A histidine on a β-strand of guanylate kinase from Clostridia marks the site considered here, a surface where strand and loop residues lie among helices. The binder is a nanobody, and each step applies a few mutations to the running best. All structures are models, and every gain or loss in binding comes from prediction, not experiment.

Target sequence: MKGEKYLFVVSGPSGTGKDTVVASLLKKHPEIQHTVSATTRTPREGEKDGINYHFMTVADFEDHLAHDQIVEHTKYCENYYGTLRSEIEGRMALGIPVILVIEVEGAGNIKKMYPGATTIFVLPPDMEELERRLRNRGTENEETIQRRLKRAETEIANSVNYDEHVVNVEVDSCAESIYSIIQFKLKHGAAE

Starting nanobody: DVQLVESGGGLVQAGGSLRLSCAASGFTSTSYYDYWGRQAPGKGREWVSGINAKSGSTAYASSVKGRFTISRDNAKNTLYLQMNNLKPEDTALYYCARLVREGSIATPYWGQGTQVTVSS

Predicted complex (target, then binder):
């Protein structure tokens, strides 16, 4: 599909700072947009529909899901969170670079839906740094830390097939690496 | 020029063993993670095993855990996969890959693969 070159999927293990990196990218390069998630939770004070989230009822969310209008979703604290198909395809149709930040399983599903999308995996500097961050929180026993590290190793092991890999040594430089990837793909990805 | 070359594949009967090797050459940057993957006919690529280049920690796909062992010989710059108790469903093209960190990016490099065929 022609517009798929505008879709960029950012994933990586929890704790690598992928959300912080994307926030830096969007601040510096406002021509790039992120999706606005749909949720069934009640708006908090100050939140606005269509800006913070697309707020909807559980019935509405389940209806969108049944009609293939949710490209990925999860449940957290008894509420649904998901990405509307229109958030992605609307921006693709307008030629607006769009970033979807998603967990590794969901990124694979998005790549199947949109084969022309670019997948970008955010790596920690090394596993020792990730381990140090987990231990510095000081709230988890050795067994839990080892489970988290094993999960991250599995996710990294499955990342070799991603189109691009960046290492989050420092947030702003990592964001600029992603920006360079985006610019390259937009320049060279048309009509493949 | 960086290169990964697999060897040690072949035809083996079910229950048998093979040891695959992946010789690396030309790399000037530190490996981040080394992998074995496989691709069966008509199927997508499947991750099999990986080893963290720095810590030596290993991970395995559930389909091979307890039967396959990944290891690395740093002096020879060679990655190994010991495959025991082979089954017909292990039949695939086996390839190694290396994810190499270069500053704030990491680049995957791939071998060409070696064929493993397990007969019943």
């Amino acid at each position: 599909m022609k517009g798929e070159k505008y879709l960029f999927v950012v994933s990586g293990p929890s704790g690598t700072g992928k959300d912080t990196v994307v926030a830096s990218l969007l601040k510096k390069h406002p021509e790039i947009q992120h999706t606005v998630s749909a949720t069934t939770r009640t708006p908090r004070e100050g939140e606005k529909d269509g800006i913070n989230y697309h707020f909807m009822t559980v019935a509405d969310f389940e209806d969108h899901l049944a009609h293939d209008q949710i490209v990925e979703h999860t449940k957290y604290c008894e509420n649904y969170y998901g990405t509307l198909r229109s958030e992605i395809e609307g921006r693709m149709a307008l030629g607006i670079p769009v970033i979807l930040v998603i967990e590794v399983e969901g990124a694979g599903n998005i790549k199947k839906m949109y084969p022309g999308a670019t997948t970008i995996f955010v790596l920690p500097p090394d596993m020792e740094e990730l381990e140090r961050r987990l231990r510095n929180r000081g709230t988890e026993n050795e067994e839990t830390i080892q489970r988290r590290l094993k999960r991250a190793e599995t996710e990294i092991a499955n990342s070799v097939n991603y189109d691009e890999h960046v290492v989050n040594v420092e947030v702003d430089s990592c964001a600029e690496s992603i920006y360079s990837i985006i610019q390259f793909k937009l320049k060279h990805g048309a009509a493949e | 020029d960086v290169q990964l070359v697999e060897s040690g594949g072949g035809l083996v009967q079910a229950g048998g063993s093979l040891r695959l090797s992946c010789a690396a050459s030309g790399f000037t940057s530190t490996s981040y993670y080394d992998y074995w993957g496989r691709q069966a006919p008509g199927k997508g690529r499947e991750w099999v095993s990986g080893i963290n280049a720095k810590s030596g920690s290993t991970a395995y796909a559930s389909s091979v855990k307890g039967r396959f062992t990944i290891s690395r010989d740093n002096a020879k710059n060679t990655l190994y996969l010991q495959m025991n108790n082979l089954k017909p469903e292990d039949t695939a093209l086996y390839y190694c890959a290396r994810l190499v960190r270069e500053g704030s990016i990491a680049t995957p490099y791939w071998g060409q693969g070696t064929q493993v065929t397990v007969s019943s």

Numbering runs sequentially along each chain, with no antibody scheme; every residue named from 123 upward is the target's. At the start, Ala106 and Ser104 in the binder's CDR3 pair backbone to backbone with the target's His165 and Val167, while Leu99 and Pro108 rest against His165. The CDR1 tyrosines 32, 33 and 35 cover Leu123, Ile156, Ala157 and Val160. Framework residues Trp47 and Trp110 add packing, and Lys54 in CDR2 forms salt bridges with Asp126 and Glu128.

The first step puts proline in place of Ser57, asparagine in place of Gly103 and arginine in place of Ser104. It is predicted to be very harmful, and the nanobody can no longer be placed reliably. Ser104 had bonded to both Val167 and Ser177 of the target, and arginine may be too long for that spot, though either other mutation could contribute. The starting design is retained.

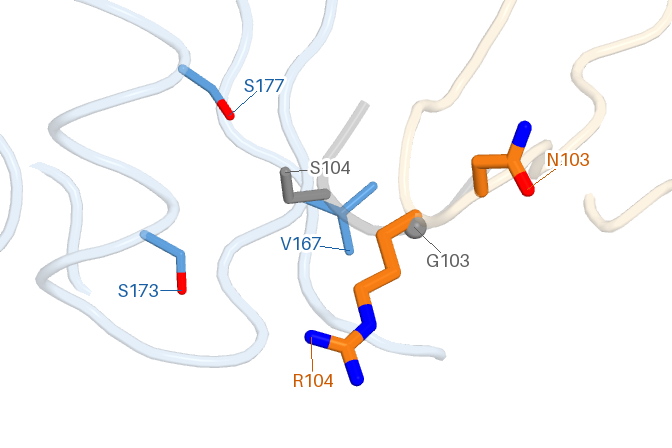
Arginine in place of Ser104 and asparagine in place of Gly103, overlaid on the earlier pose near Val167, Ser173 and Ser177, with old side chains gray, new ones orange and target residues blue. In every panel, a dashed line is a polar contact in that particular model; a bond that most other predictions lack is treated as absent in the text.

Arginine in place of Tyr32, isoleucine in place of Arg101 and phenylalanine in place of Ile105 are also predicted to be very harmful. Tyr32 and Arg101 had hydrogen-bonded to the target's loop backbone at Pro124 and Pro125. Losing that hold is a plausible cause, but there is no trustworthy model of the new complex.

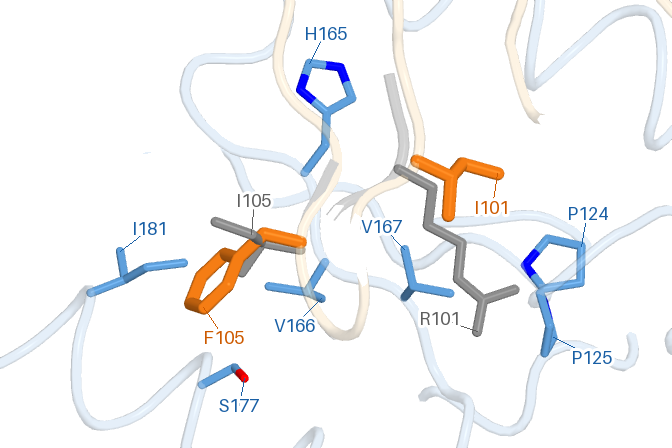
Phenylalanine in place of Ile105 and isoleucine in place of Arg101, with the target's Pro124, Pro125, Val166 and Val167.

With valine in place of Tyr35 and methionine in place of Ile105, the predicted effect is helpful. Val35 gives up a hydrogen bond to the backbone of Ile156 but still lies against Ala157 and Val160. Where Ile105 only grazed the target, Met105 settles onto Val166 and Ile181, perhaps because an unbranched chain reaches this nonpolar patch more easily. Trp47 also gains contact with Thr154. Both mutations enter the running best, their separate shares unknown.

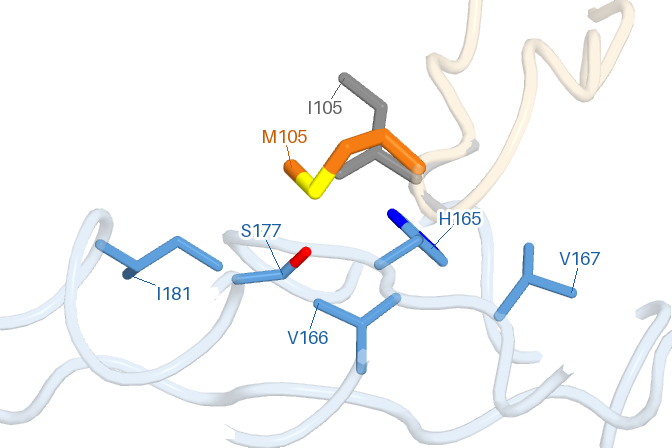
Methionine in place of Ile105, beside the target's Val166, Ser177 and Ile181.

Valine in place of Ala53 and phenylalanine in place of Met105 are predicted to be harmless, without being an improvement. Position 53 makes no lasting contact in either form. Phe105 keeps Val166 and Ile181 and adds Ser177, which loses its hydrogen bond to Ser104. The patch appears to accept a ring, but the running best keeps methionine.

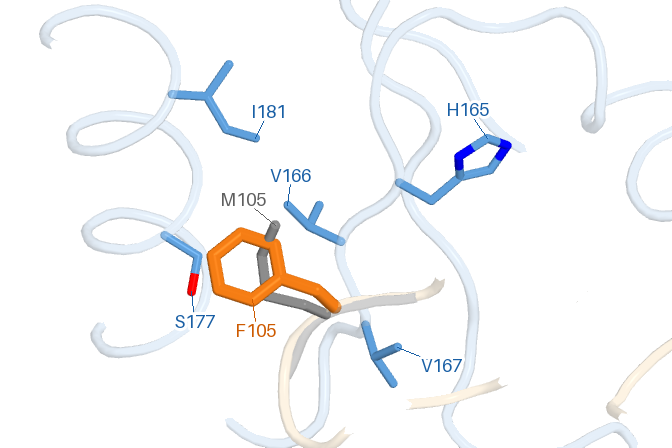
Phenylalanine in place of Met105, beside the target's Val166, Ser177 and Ile181.

Next come serine in place of Asn52 and phenylalanine in place of Leu99, a pair computed to be severely harmful. No dependable binding mode remains. Asn52 had only brushed Met127 and Glu153, whereas Leu99 sat against Leu123 and His165, so crowding by the larger ring is the likelier explanation.

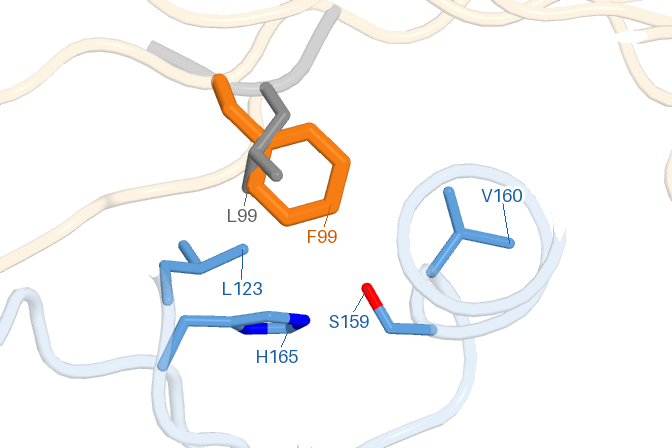
Phenylalanine in place of Leu99, among the target's Leu123, Ser159, Val160 and His165.

Asparagine in place of Tyr33, with isoleucine in place of Leu99, is likewise predicted to do great harm, leaving the binder's position uncertain. In the running best, Tyr33 hydrogen-bonds to Glu153 and covers Ile156 and Ala157. Asparagine offers much less nonpolar surface, and isoleucine moves leucine's branch closer to the backbone. Either could spoil the fit.

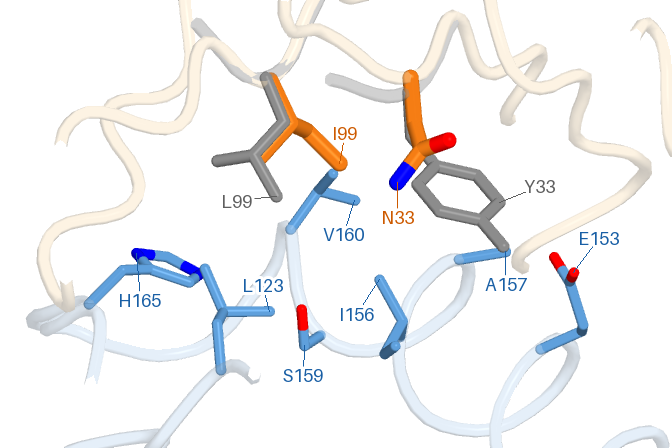
Asparagine in place of Tyr33 and isoleucine in place of Leu99, overlaid on the earlier pose near the target's Leu123, Glu153, Ile156 and His165.

A step combining phenylalanine in place of Tyr33, tyrosine in place of Ala59 and threonine in place of Met105 is predicted to be harmful. Phe33 preserves the ring's packing but lacks the hydroxyl that bonded to Glu153. Tyr59, in CDR2, takes up a bond to that glutamate and leans on Lys150, while Pro108 gains Val160. The short, polar Thr105 loses the packing on Val166 and Ile181, which may outweigh these additions.

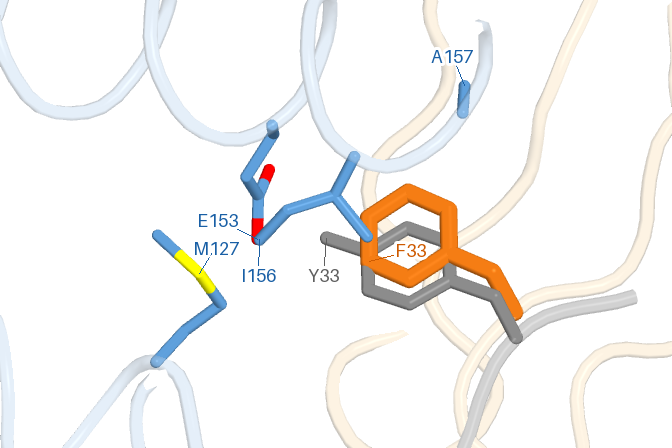
Phenylalanine in place of Tyr33, with the target's Met127, Glu153, Ile156 and Ala157.

Glycine in place of Leu99 and isoleucine in place of Pro108 are strongly harmful in the prediction, which yields no convincing complex. Both original residues lay against His165. Glycine probably leaves a gap there, and introducing it while removing a proline may also loosen CDR3.

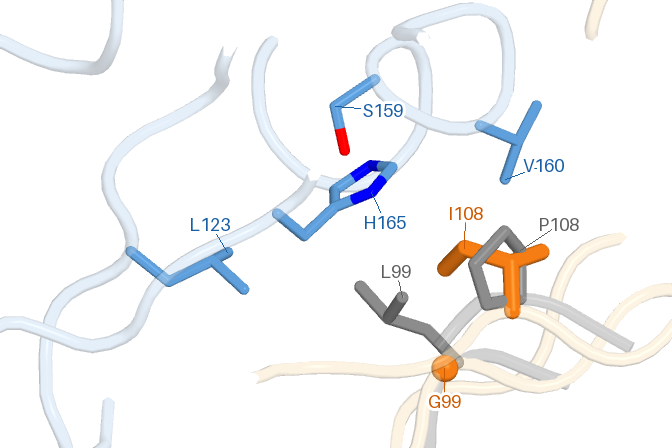
Glycine in place of Leu99 and isoleucine in place of Pro108, near the target's Leu123, Val160 and His165.

Alanine in place of Tyr32, together with isoleucine in place of Leu99, is predicted to be very harmful, again without a reliable placement. Tyr32 had lain along Leu123, Pro125 and Asp126 and bonded to the Pro124 backbone, a span alanine cannot cover. Both variants carrying Ile99 fare badly, which casts suspicion on it, but each also loses a tyrosine.

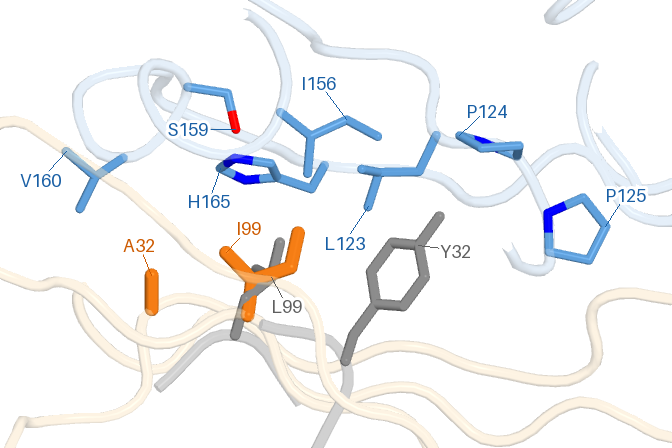
Isoleucine in place of Leu99 and alanine in place of Tyr32, near the target's Leu123, Pro124, Pro125 and His165.

Isoleucine in place of Tyr32 and histidine in place of Tyr33 are computed to be harmless. Ile32 merely skims Leu123 and Ile156, while His33 keeps the bond to Glu153 and the packing on Ile156 and Ala157. Elsewhere, Arg45 bonds to Asn161, Asn52 meets Glu153 and Ala97 meets Val160, possibly in compensation. Tyr32 thus seems replaceable in this setting, although the running best is unchanged.

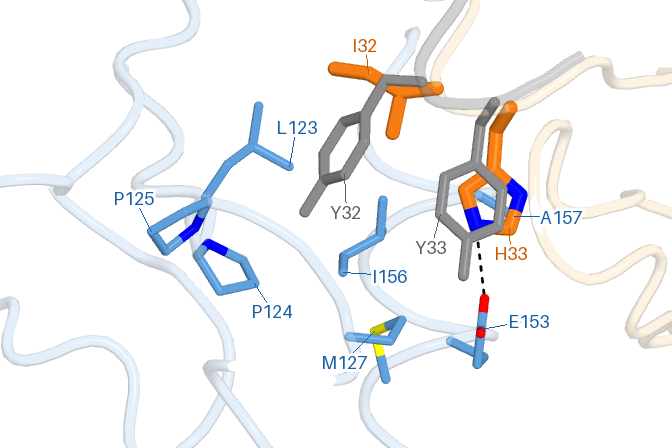
Histidine in place of Tyr33 and isoleucine in place of Tyr32, with the target's Leu123, Pro124, Glu153 and Ile156.

Within CDR3, leucine in place of Arg101, threonine in place of Ser104 and leucine in place of Pro108 are predicted to be helpful. Leu101 gives up the bond to Pro125 and makes only light contact. Thr104 retains both of serine's bonds, to Val167 and Ser177, and Leu108 reaches Val160 as well as His165. Wider nonpolar coverage may explain the gain, which comes despite Tyr33 losing its bond to Glu153. All three mutations are carried forward.

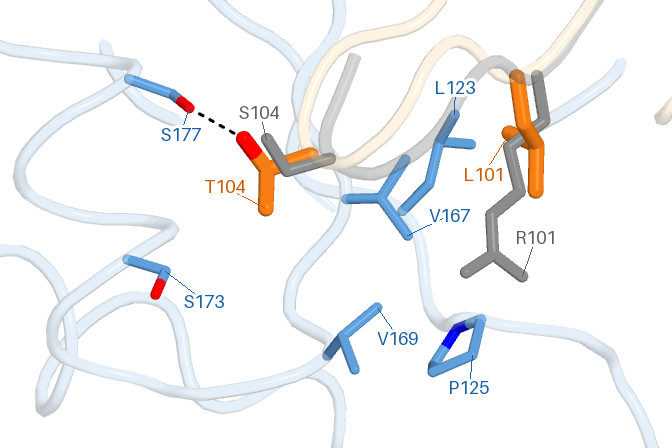
Threonine in place of Ser104 and leucine in place of Arg101, near the target's Leu123, Pro125, Val167 and Ser177.

For threonine in place of Tyr33 and arginine in place of Leu99, the predicted harm is large, and no credible arrangement emerges. Threonine removes the ring that covered Ile156 and Ala157. Arginine brings a charge to where leucine met Leu123 and His165, and burying it would probably be costly.

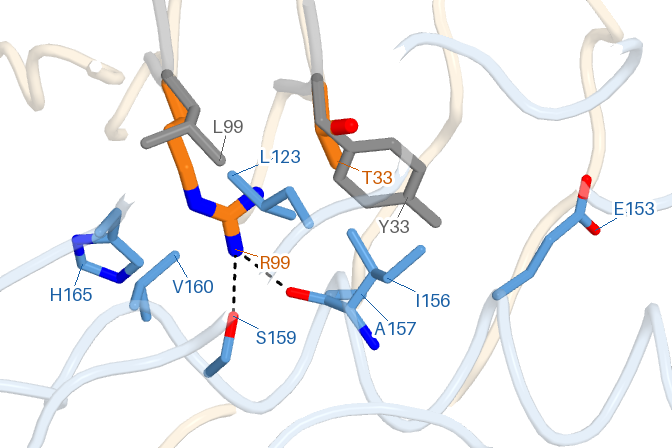
Arginine in place of Leu99 and threonine in place of Tyr33, with the target's Leu123, Ile156, Ala157 and His165.

Serine in place of Thr104 and leucine in place of Met105 make a harmless pair, leaving predicted binding about level. Ser104 keeps the backbone pairing with Val167 and touches Ser173, but lacks the bond to Ser177. Leu105 rests on Ser177 instead of Val166 and Ile181. These side chains seem to have some latitude while the backbone stays paired. Neither mutation is kept.

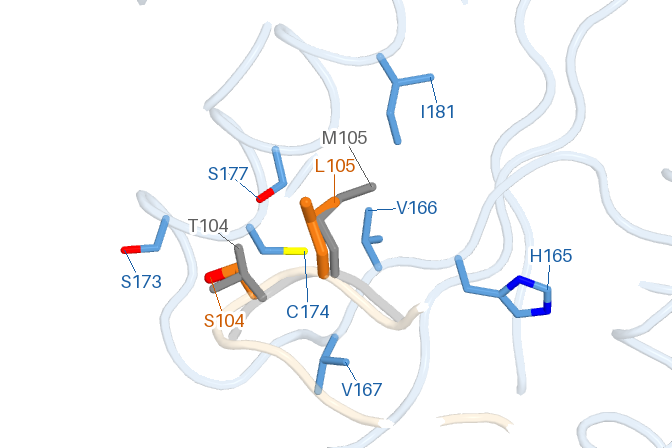
Leucine in place of Met105 and serine in place of Thr104, near the target's Val167, Ser173, Ser177 and Ile181.

Glycine in place of Ala53 and glycine in place of Ala106 are predicted to be helpful. Position 53 still has no steady partner, and Gly106 keeps the backbone bond to His165 while losing alanine's packing there. The contacts do not explain the gain; glycine's freedom might let either loop settle more comfortably. Both glycines join the running best.

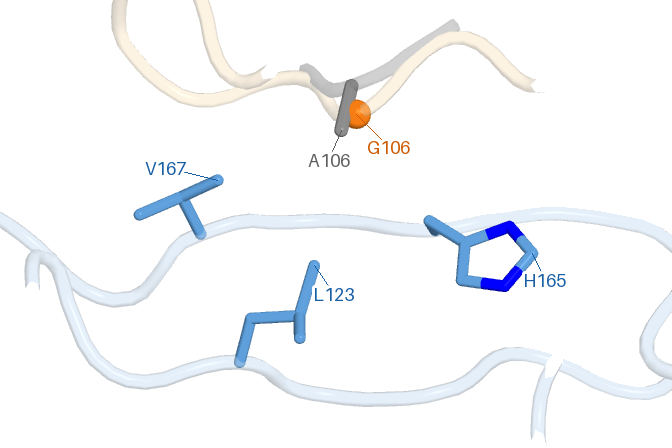
Glycine in place of Ala106, beside the target's Leu123, His165 and Val167.

The prediction for methionine in place of Tyr33 and histidine in place of Asn52 is that they are harmful. Met33 touches Ala157 as well as Ile156, and His52 presses on Met127, Glu153 and Ile156 and bonds to the Glu153 backbone, where asparagine hardly engaged. Trp47 and Ala59 also gain contacts, though Val35 loses Ala157. The cause is unclear, and a busier interface evidently need not be a better one.

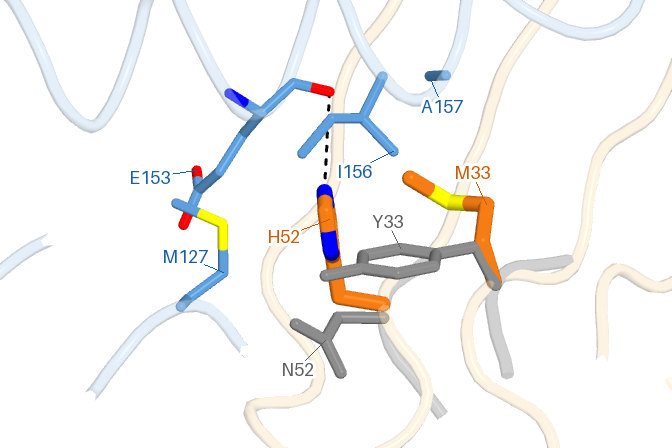
Methionine in place of Tyr33 and histidine in place of Asn52, with the target's Met127, Glu153, Ile156 and Ala157.

Tryptophan in place of Tyr33 and phenylalanine in place of Gly50 are also expected to be harmful. Trp33 keeps Ile156 and adds Met127 and a bond to Glu153, while Phe50 in CDR2 covers Glu153 and Ala157. Over in CDR3, however, Met105 loses Ile181. Extra bulk on one side may shift the nanobody enough to disturb the other.

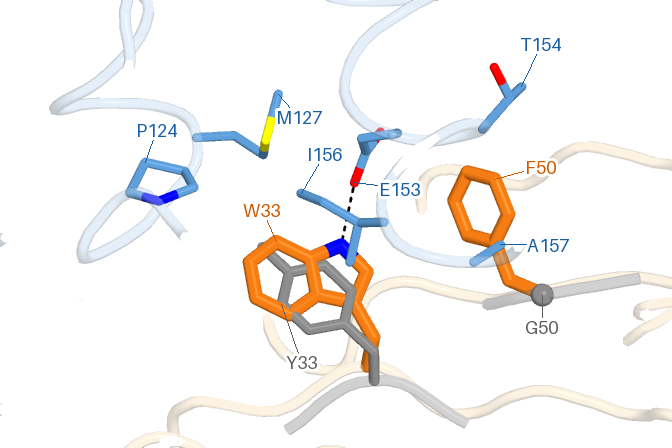
Tryptophan in place of Tyr33 and phenylalanine in place of Gly50, near the target's Met127, Glu153, Ile156 and Ala157.

Arginine in place of Lys54 and arginine in place of Ala59 are predicted to be very harmful. Position 54 trades a salt bridge with Glu128 for one with Asp126. Arg59 lies against Lys150 and Glu153, which alanine scarcely reached, and brings its positive charge close to the lysine's. Repulsion is a reasonable inference, although the altered salt bridge may matter too.

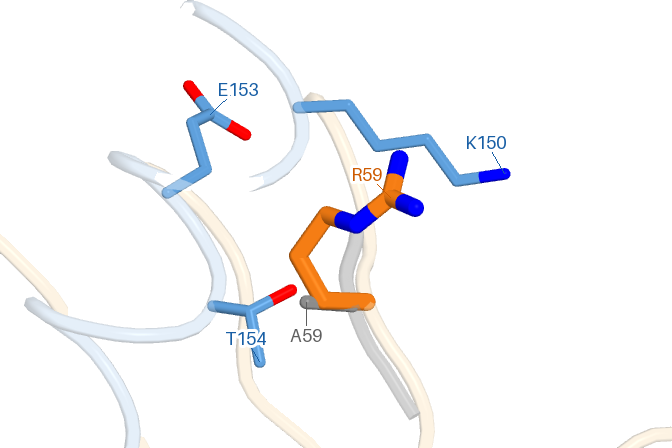
Arginine in place of Ala59, beside the target's Lys150, Glu153 and Thr154.

The best design overall is the one completed by the two glycines. It carries Val35, Gly53, Leu101, Thr104, Met105, Gly106 and Leu108, and is predicted to bind far better than the starting nanobody.

Final nanobody: DVQLVESGGGLVQAGGSLRLSCAASGFTSTSYYDVWGRQAPGKGREWVSGINGKSGSTAYASSVKGRFTISRDNAKNTLYLQMNNLKPEDTALYYCARLVLEGTMGTLYWGQGTQVTVSS

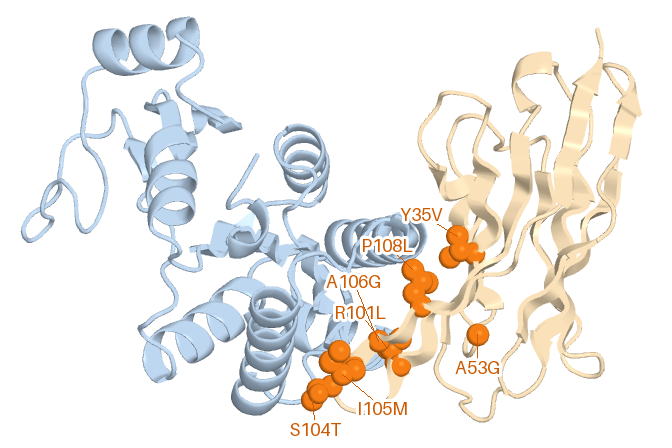
The whole final complex, with the target pale blue, the binder pale orange and side chains that differ from the start as orange spheres.

Against this target, the predictions favor a CDR3 whose backbone pairs with Val167 and His165 through binder positions 104 and 106. Serine or threonine suits 104, near Ser177, and a very small residue suits 106. Nonpolar side chains surround this pairing: Leu99 against Leu123 and His165, Leu101 against Leu123 and Val167, Leu108 against Val160, and methionine or another sizeable hydrophobic residue at 105, near Ile181. Along the target's helical stretch, the favored designs keep a ring such as tyrosine or histidine at 33 over Ile156, with Val35, Trp47 and Trp110 covering Thr154, Ala157, Asn158 and Val160. Polar contacts complete the interface, including Lys54 with Glu128 and Ser57 with Glu153.

The predictions argue most consistently against replacing Leu99, although it is never mutated alone. They also disfavor the combinations that put a small polar residue at 33 or 105, arginine at 104, added bulk at 50 or 52, or a positive charge at 59 beside the target's Lys150.